# Edge to Edge: A Minibinder on a DUF4430 Domain

Let's begin with the patch of target that the binder covers. The target is a DUF4430 domain-containing protein from a Leptospiraceae bacterium, and the sequence here may be only one domain of it. The binder is a minibinder of 91 residues.

Target sequence: MKAKWIIAILIVASLHCSPGEQSQSASGENSIEITLEGPSNAPEANKAIKVEFEEGTVLDLLLKTSSQGLLKFKYSGVGEKAFVESLQGVGPAGDGESGKYWIYSINGKLSNLGVGSQTIRGGDRLKWCYLSFAERNNCADK

Starting binder sequence: MRRVLMTDGLRLEVEREGKNVVVTIEGPAGAEWRGKHDPHADLEEFVENVREKFDLITAGMKDPEAKKRAKKLLEELIELFKEMAEEARRQ

Predicted structure:
């Protein structure tokens, strides 16, 4: 495989505007896809979960998803200070600037709000990334 | 000191961590909440938070008898928490 061919494939993909966004609308309005991008040695922390959800906080979504047996998580704090400590048995590791922990983005944009304050609604995409602070922008779209 | 109470897949824990008293609520579906109480902070506010988090984490329990056992266990936890918080306050 050559880098030129990969680039050419990307250019071809950007040239055709065909496949309809239409296919995502059938159930997307009342569901959220939760993507976990955890450490490579934890497959349960690297998956996608789809859950019916109309509107609420990210914490409400996690509690609903957990109640369906689809996710395990631990959190602390209340209201605006609620903080997710672990997902799927993976918690913080390391100290300081190189420490890794869970952060999240919604529709490709990093959130600056805690899970108890950040609203989310059906049709949104929630992504959780296990990263250091320095790597945090890898959880967002370019 | 640490006290653990369990019923129907629910785990409730209260533990002394230095000057603080920590309450943990782990639901049968795998959601867990952990709260830390400074013994000089408002006791009743923390108890209200514990009750609220218990309700959120146990909302998925469908068996009414299991839910009743869980609520009884929560009241035992709250009494243990109050005893630990009072002891910590004296130190």
């Amino acid at each position: 495989m050559k880098a030129k061919w990969i680039i050419a494939i990307l250019i071809v993909a950007s040239l055709h505007c065909s496949p309809g966004e239409q296919s995502q609308s059938a159930s997307g309005e009342n569901s959220i896809e939760i993507t976990l991008e955890g450490p490579s040695n934890a497959p349960e922390a690297n998956k996608a979960i789809k859950v019916e959800f109309e509107e609420g906080t990210v914490l409400d979504l996690l509690l609903k998803t957990s109640s369906q047996g689809l996710l395990k998580f631990k959190y602390s704090g209340v209201g605006e200070k609620a903080f997710v400590e672990s997902l799927q048995g993976v918690g913080p590791a390391g100290d300081g600037e190189s420490g890794k922990y869970w952060i999240y983005s919604i529709n490709g944009k990093l959130s600056n709000l805690g899970v108890g304050s950040q609203t989310i609604r059906g049709g949104d995409r929630l992504k959780w990334c296990y990263l250091s602070f320095a790597e945090r922008n890898n959880c967002a779209d370019k | 000191m640490r006290r653990v109470l369990m019923t129907d897949g629910l785990r409730l824990e209260v533990e002394r961590e230095g000057k603080n008293v920590v309450v943990t609520i782990e639901g049968p579906a795998g959601a867990e909440w952990r709260g830390k109480h400074d013994p000089h902070a408002d006791l009743e506010e923390f108890v209200e938070n514990v009750r609220e988090k218990f309700d959120l984490i146990t909302a998925g329990m469908k068996d009414p008898e299991a839910k009743k056992r869980a609520k009884k266990l929560l009241e035992e936890l709250i009494e243990l928490f109050k005893e630990m918080a009072e002891e910590a306050r004296r130190q």

The heart of the patch is an exposed target strand, K72 to S76, running into a loop at G77 and V78. Beside it lies a helix offering L63, S66 and S67. The binder lays its own strand, G30 to R34, along the target strand, and backbone hydrogen bonds from G30, E32 and R34 tie the two together. A31 reaches target S66 through its backbone and touches target F73. W33 covers target Y75 and S76. From the binder's first helix, N49 and K53 rest on target V78, while L56 meets target L63.

No one has measured binding here: both the structures and the effects I describe are computed by a structure prediction model.

Each trial changes the best sequence so far, which I'll call the parent sequence. Try guessing each outcome before I give it.

## E15->R/A29->N

Two substitutions arrive together. E15 sits on the binder's second strand, with no lasting contact to the target. A29 is in the loop just before the interface strand, where its backbone bonds to target S66 and it rests on target S67.

Against the target, the E15->R/A29->N form is predicted to perform better than the parent sequence, so it becomes the new parent. N29 keeps both of A29's contacts, and R15 still touches nothing. Elsewhere, binder R34 gains a salt bridge with target E85. That pairing of opposite charges may help, but the trial can't say which substitution deserves the credit.

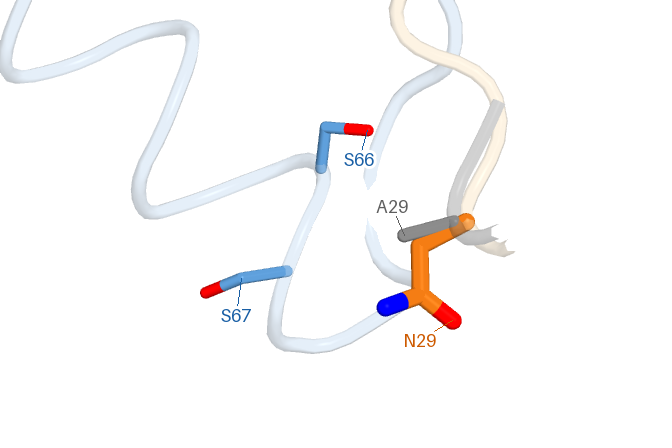
Close-up of A29->N, with the old side chain gray, the new one orange, and target residues S66 and S67 blue. The close-ups each come from a single predicted structure, whose polar contacts are dashed; the text goes by what most predictions agree on, which may be fewer bonds.

## N49->H

Now to the first helix. N49 is a small polar residue resting against target V78, and the substitution puts a bulkier, aromatic histidine there.

Flag on N49->H: a large affinity loss is predicted, and the parent sequence stays. H49 still meets target V78, so the listed contacts don't explain the drop. The larger ring may simply fit poorly, but that is a guess.

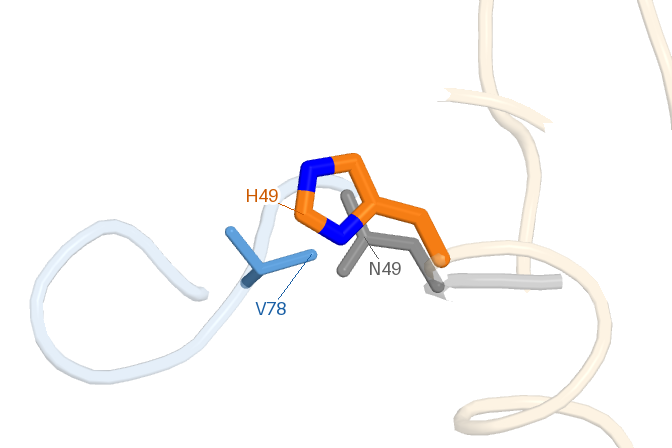
Close-up of N49->H, with target residue V78.

## A31->I

A31 sits mid-strand, its backbone bonded to target S66 and its small side chain against target F73. Isoleucine offers more greasy surface, but needs more room.

In this assessment, A31->I leaves the binder far behind the parent sequence in predicted binding, and it is dropped. The model can't settle on a placement for the variant, so there are no new contacts to trust. The likely reason is size: the added bulk seems to be more than this spot can take.

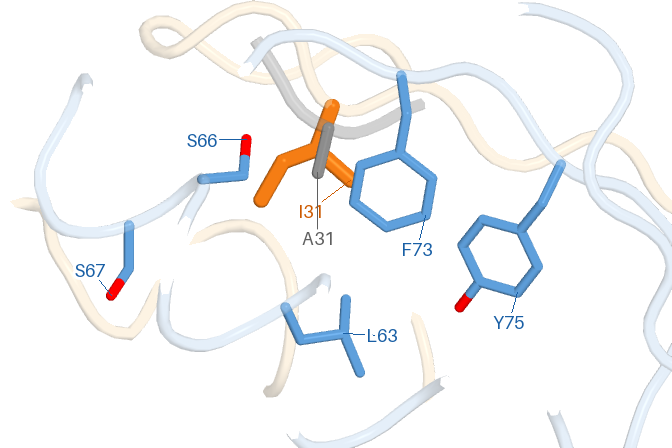
Close-up of A31->I, with target residues L63, S66, S67, F73 and Y75.

## A31->F

Same position, same starting contacts with target S66 and F73, but now a large aromatic side chain. Could it stack on the target's own phenylalanine?

The model suggests that A31->F leaves affinity for the target far lower than before, and the parent sequence is unchanged. Again no reliable pose emerges, so any stacking remains hypothetical. Crowding is again the simplest inference.

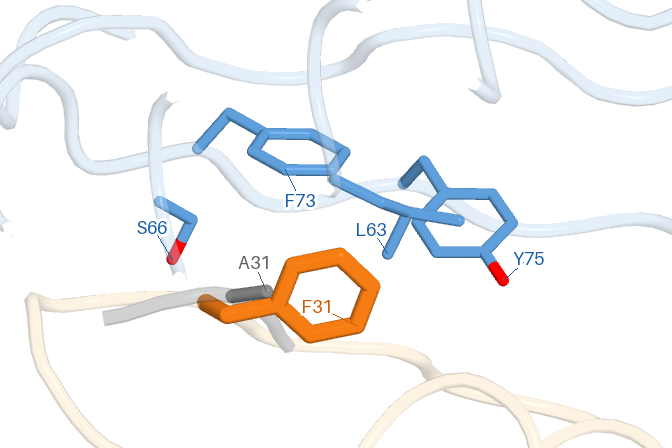
Close-up of A31->F, the variant laid onto the earlier design's pose, with target residues L63, S66, F73 and Y75.

## K67->R

K67 lies on the binder's second helix, out of steady reach of the target. Arginine keeps the positive charge and changes the shape of the group that carries it.

I'd call K67->R neutral for predicted binding to the target, and the parent sequence carries on without it. R67 makes no steady contact either. A like-for-like charge swap away from the interface plausibly has little to change.

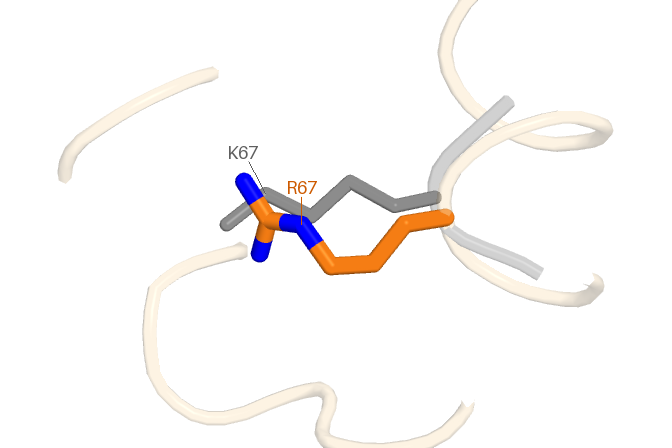
Close-up of K67->R, with no target residue close enough to be drawn.

## K36->T

K36 is on the interface strand, but beyond its contacting stretch, and it has no steady contact with the target. Threonine is shorter, and it removes a positive charge.

According to the prediction, K36->T makes the binder better at holding the target. It is carried forward, so the parent sequence now has T36 as well as R15 and N29. T36 touches the target no more than K36 did. The contacts don't explain the gain, and I'll leave the cause open.

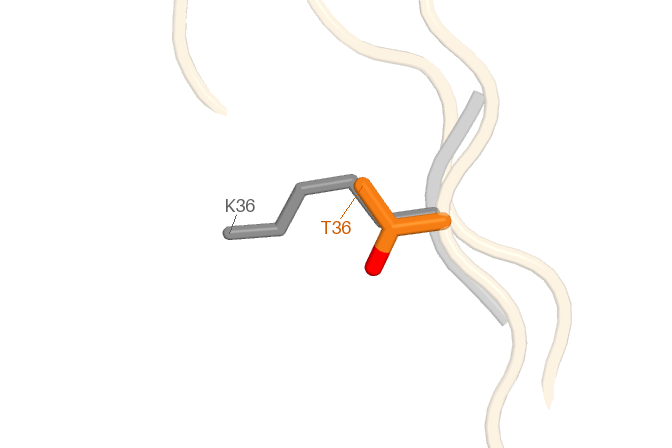
Close-up of K36->T, with no target residue close enough to be drawn.

## W33->N

W33 looks like a centerpiece: a broad aromatic side chain covering target Y75 and S76, with a hydrogen bond to the backbone of target G77. Asparagine gives up most of that surface but stays polar.

Against the target, the W33->N form is predicted to perform on a par with the parent sequence, which is kept. N33 still rests on target Y75, and its side chain now bonds to the backbone of both Y75 and G77. The extra polar contact may make up for the lost aromatic surface.

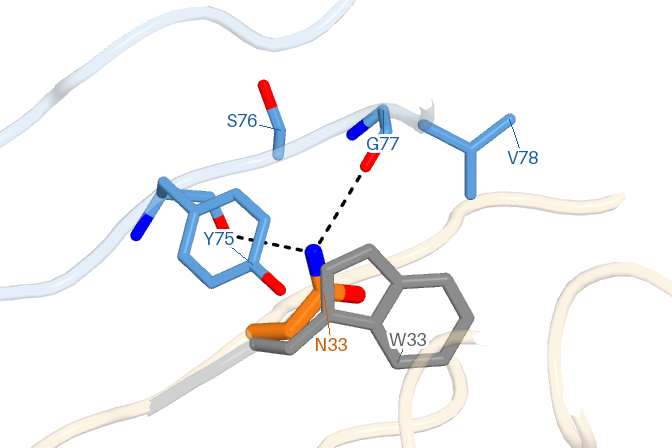
Close-up of W33->N, with target residues Y75, S76, G77 and V78.

## A31->K/R34->I

This pair changes two strand positions. A31 has its familiar contacts with target S66 and F73. R34 shares backbone hydrogen bonds with target Y75, lies against target S76, and forms the salt bridge with target E85. Lysine brings length and charge to position 31; isoleucine takes the charge away from 34.

Flag on A31->K/R34->I: a large affinity loss is predicted, and the pair is set aside. No dependable pose comes back for either residue. Isoleucine can't form a salt bridge with target E85, and lysine is far bulkier than alanine. Either change could be at fault, and this trial doesn't separate them.

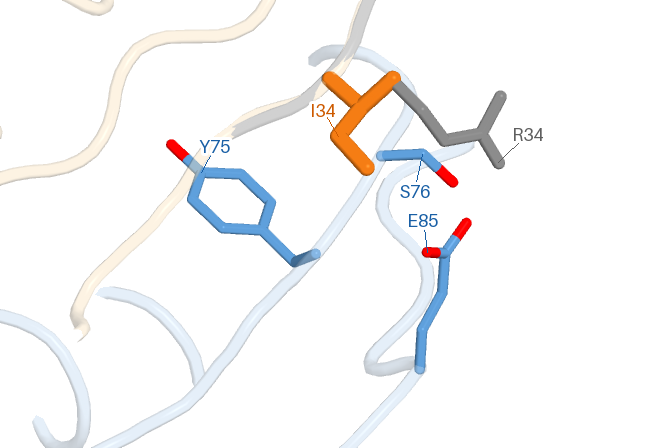
Close-up of R34->I, the variant laid onto the earlier design's pose, with target residues Y75, S76 and E85.

## G30->V

G30 opens the interface strand. It has no side chain, and its backbone pairs with that of target F73. Valine is a common strand residue, so it seems a natural candidate.

In this assessment, G30->V falls far short of the parent sequence in predicted binding, and the glycine stays. The model offers no confident placement of V30. The inference is that even a modest side chain crowds the spot.

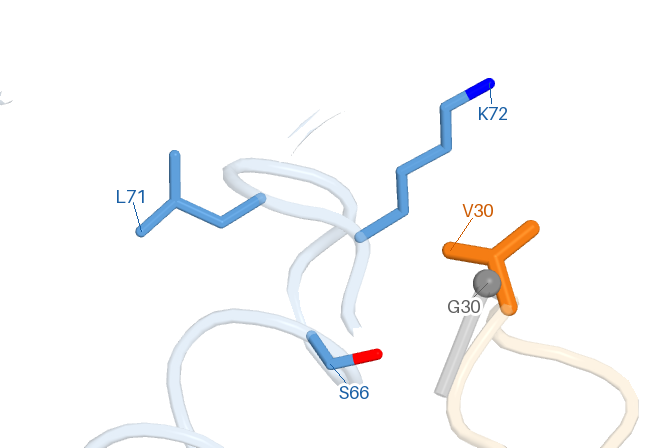
Close-up of G30->V, with target residues S66, L71 and K72.

## N49->Q

Back to the helix, where N49 rests on target V78. Glutamine has the same amide group on a slightly longer arm, a gentler change than histidine.

The model suggests that N49->Q leaves affinity for the target lower than before, though the drop is not as steep as with histidine. The parent sequence stands. Q49 still touches target V78, so once more the contacts are silent. Both replacements are larger than asparagine, which hints at a size limit without proving one.

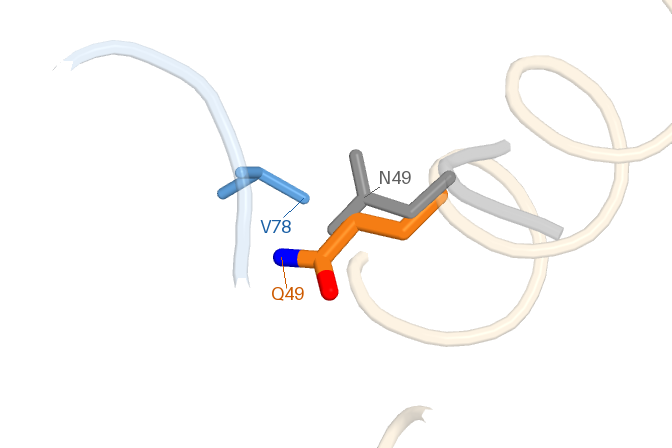
Close-up of N49->Q, with target residue V78.

## E32->Q/R34->Y

Here both charged residues of the strand change. E32 pairs by backbone with target F73 and Y75, and its side chain forms a salt bridge with target K74. R34 pairs by backbone with target Y75, lies against target S76, and holds target E85 through a salt bridge. Glutamine and tyrosine are polar but uncharged.

I'd call E32->Q/R34->Y a clear loser for predicted binding to the target, and the parent sequence remains. The backbone pairing survives, and Y34 even finds a hydrogen bond to target E85 and contact with target K74. What disappears is both salt bridges, a plausible reason for the loss, though the two substitutions can't be told apart.

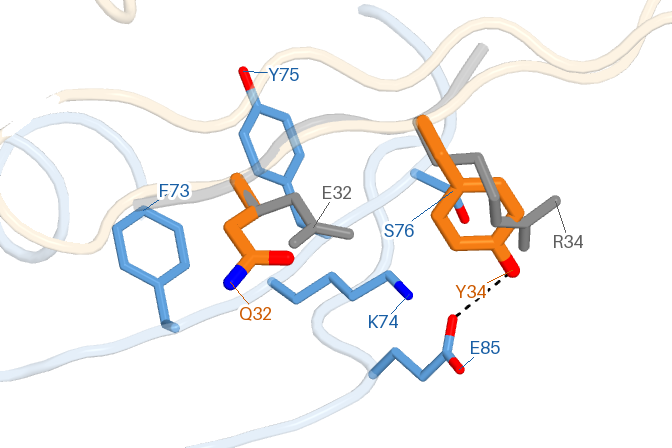
Close-up of E32->Q/R34->Y, with target residues F73, K74, Y75, S76 and E85.

## A31->V

Position 31 again, with alanine against target F73 and its backbone bonded to target S66. Valine is greasy like isoleucine, but one carbon smaller.

According to the prediction, A31->V makes the binder no better or worse at holding the target. The parent sequence keeps its alanine. V31 touches target L63, F73 and Y75, but the backbone bonds to target S66 from both residue 31 and N29 are gone. Perhaps the greasy gains offset the polar losses.

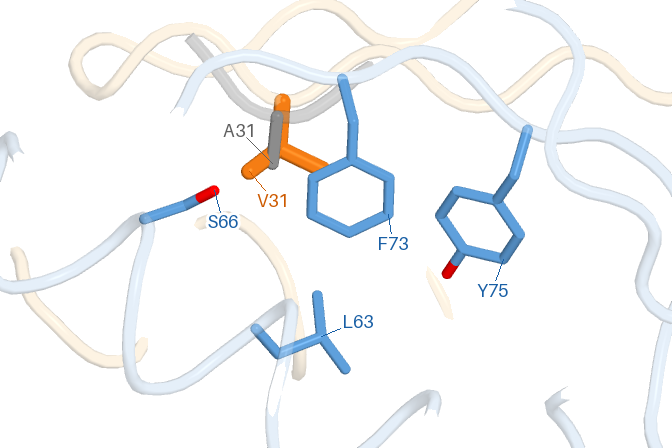
Close-up of A31->V, with target residues L63, S66, F73 and Y75.

## G30->N

G30 still pairs by backbone with target F73. This time the newcomer is asparagine, which is polar where valine was greasy.

Against the target, the G30->N form is predicted to perform far worse than the parent sequence, which is retained. There is no trustworthy pose to read. With a polar and a greasy side chain both failing in the model, size looks a likelier problem than polarity.

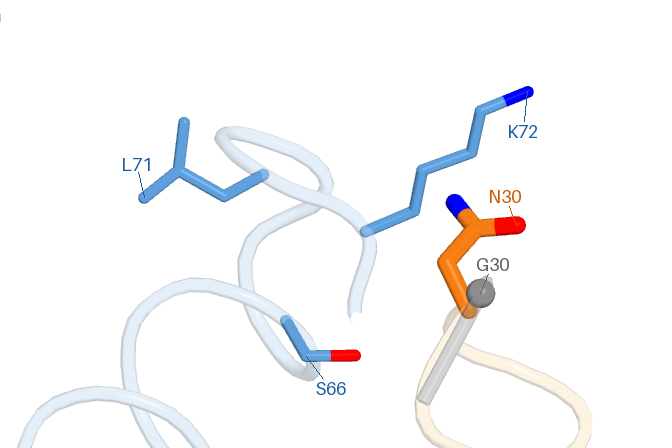
Close-up of G30->N, with target residues S66, L71 and K72.

## E32->L

E32 now changes alone. It has its backbone pairing with target F73 and Y75, plus the salt bridge to target K74. Leucine is of similar size, but greasy and uncharged.

Flag on E32->L: a large affinity loss is predicted, so the glutamate stays. The variant's pose is uncertain, and its contacts can't be read. Still, leucine has no charge to offer target K74, which probably matters.

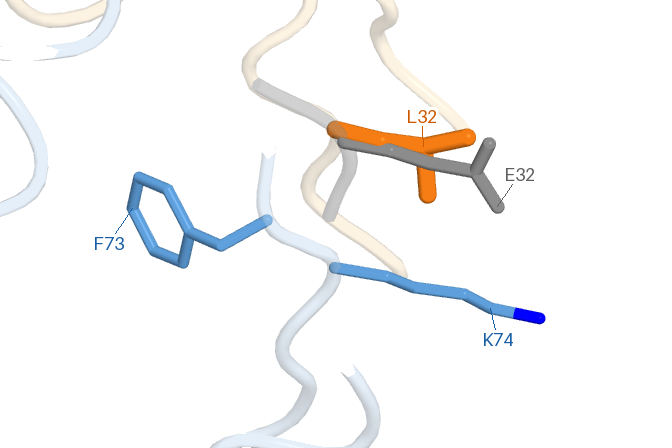
Close-up of E32->L, with target residues F73 and K74.

## G30->Y

One more side chain for G30 and its backbone pairing with target F73: tyrosine, large and aromatic, with plenty of surface for making contacts.

In this assessment, G30->Y leaves the binder far behind the parent sequence in predicted binding, and it goes no further. Y30 keeps the pairing with target F73 and adds contact with target G69 and K72. More contact is evidently not enough here; the bulk may cost more than it earns.

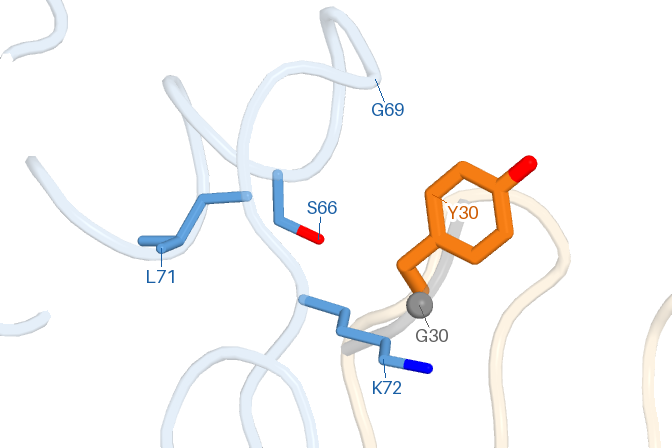
Close-up of G30->Y, with target residues S66, G69, L71 and K72.

## A31->L

Leucine now takes the place of A31, next to target S66 and F73. It is as greasy as isoleucine, with its branch farther out.

The model suggests that A31->L leaves affinity for the target far lower than before, and alanine is kept. L31 reaches target L63, F73 and Y75, just as valine does. But N29 loses its contacts with target S66 and S67, and G30 loses its pairing with target F73, while R34 gains a backbone bond to target G77. The larger side chain seems to disturb its neighbors.

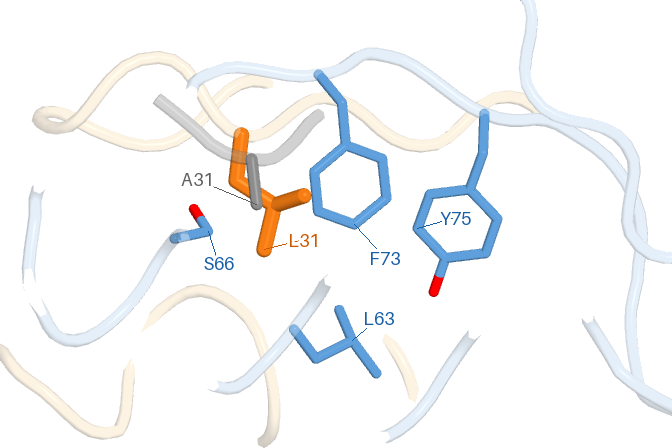
Close-up of A31->L, with target residues L63, S66, F73 and Y75.

## K53->Q

K53 sits on the first helix, its long, charged side chain resting on target V78. Glutamine is shorter and neutral, but still polar.

I'd call K53->Q a strong winner for predicted binding to the target, and it joins the parent sequence. Q53 keeps target V78 and adds both contact and a hydrogen bond with target Y75. Binder W33 now reaches target V78 too. A neutral polar group probably suits this mix of tyrosine and valine better than a charge does.

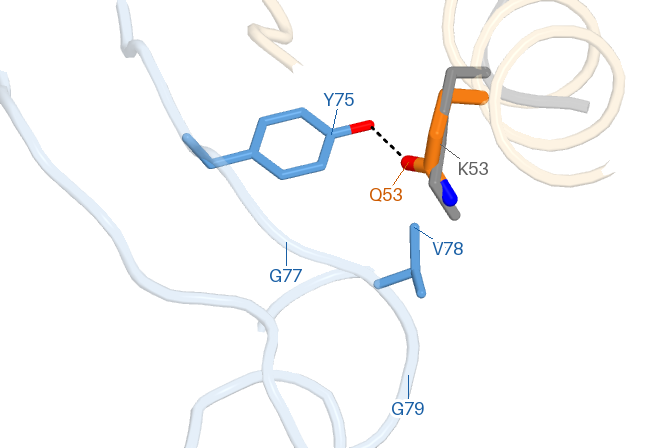
Close-up of K53->Q, with target residues Y75, G77, V78 and G79.

## The best sequence

The overall best is the K53->Q design, which also carries E15->R, A29->N and K36->T. It is predicted to bind far better than the starting binder.

Final binder sequence: MRRVLMTDGLRLEVRREGKNVVVTIEGPNGAEWRGTHDPHADLEEFVENVREQFDLITAGMKDPEAKKRAKKLLEELIELFKEMAEEARRQ

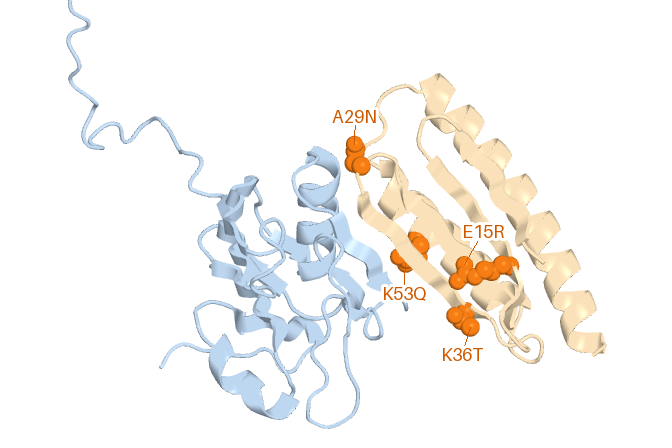
The whole final complex, with the target pale blue, the binder pale orange, and the side chains that differ from the start shown as orange spheres.

## What this target wants from a binder

The predictions favor a strand laid along target K72 to S76, with a helix covering V78 and L63.

At position 30 they favor glycine: valine, asparagine and tyrosine all do far worse. Position 31 wants a small side chain. Alanine works and valine is tolerated, but isoleucine, leucine and phenylalanine are too much.

Charge should match charge. A glutamate at 32 faces target K74, and leucine there is heavily penalized. An arginine at 34 faces target E85; its replacements fail too, but only alongside other substitutions, so that lesson is softer. Position 33 is more forgiving, accepting tryptophan or asparagine.

On the helix, the predictions favor asparagine at 49 over histidine or glutamine, for reasons the contacts don't reveal. At 53 they favor neutral, polar glutamine over lysine. L56 covers target L63 throughout the design's history but is never tested.

Asparagine at 29 fits well beside target S66 and S67, though its benefit is tangled with E15->R. And K36->T is a reminder that a residue can matter to the prediction without touching the target at all.

What to avoid, then, is bulk at 30 and 31, and the loss of the negative charge at 32. Whether the real protein agrees is a question for the bench.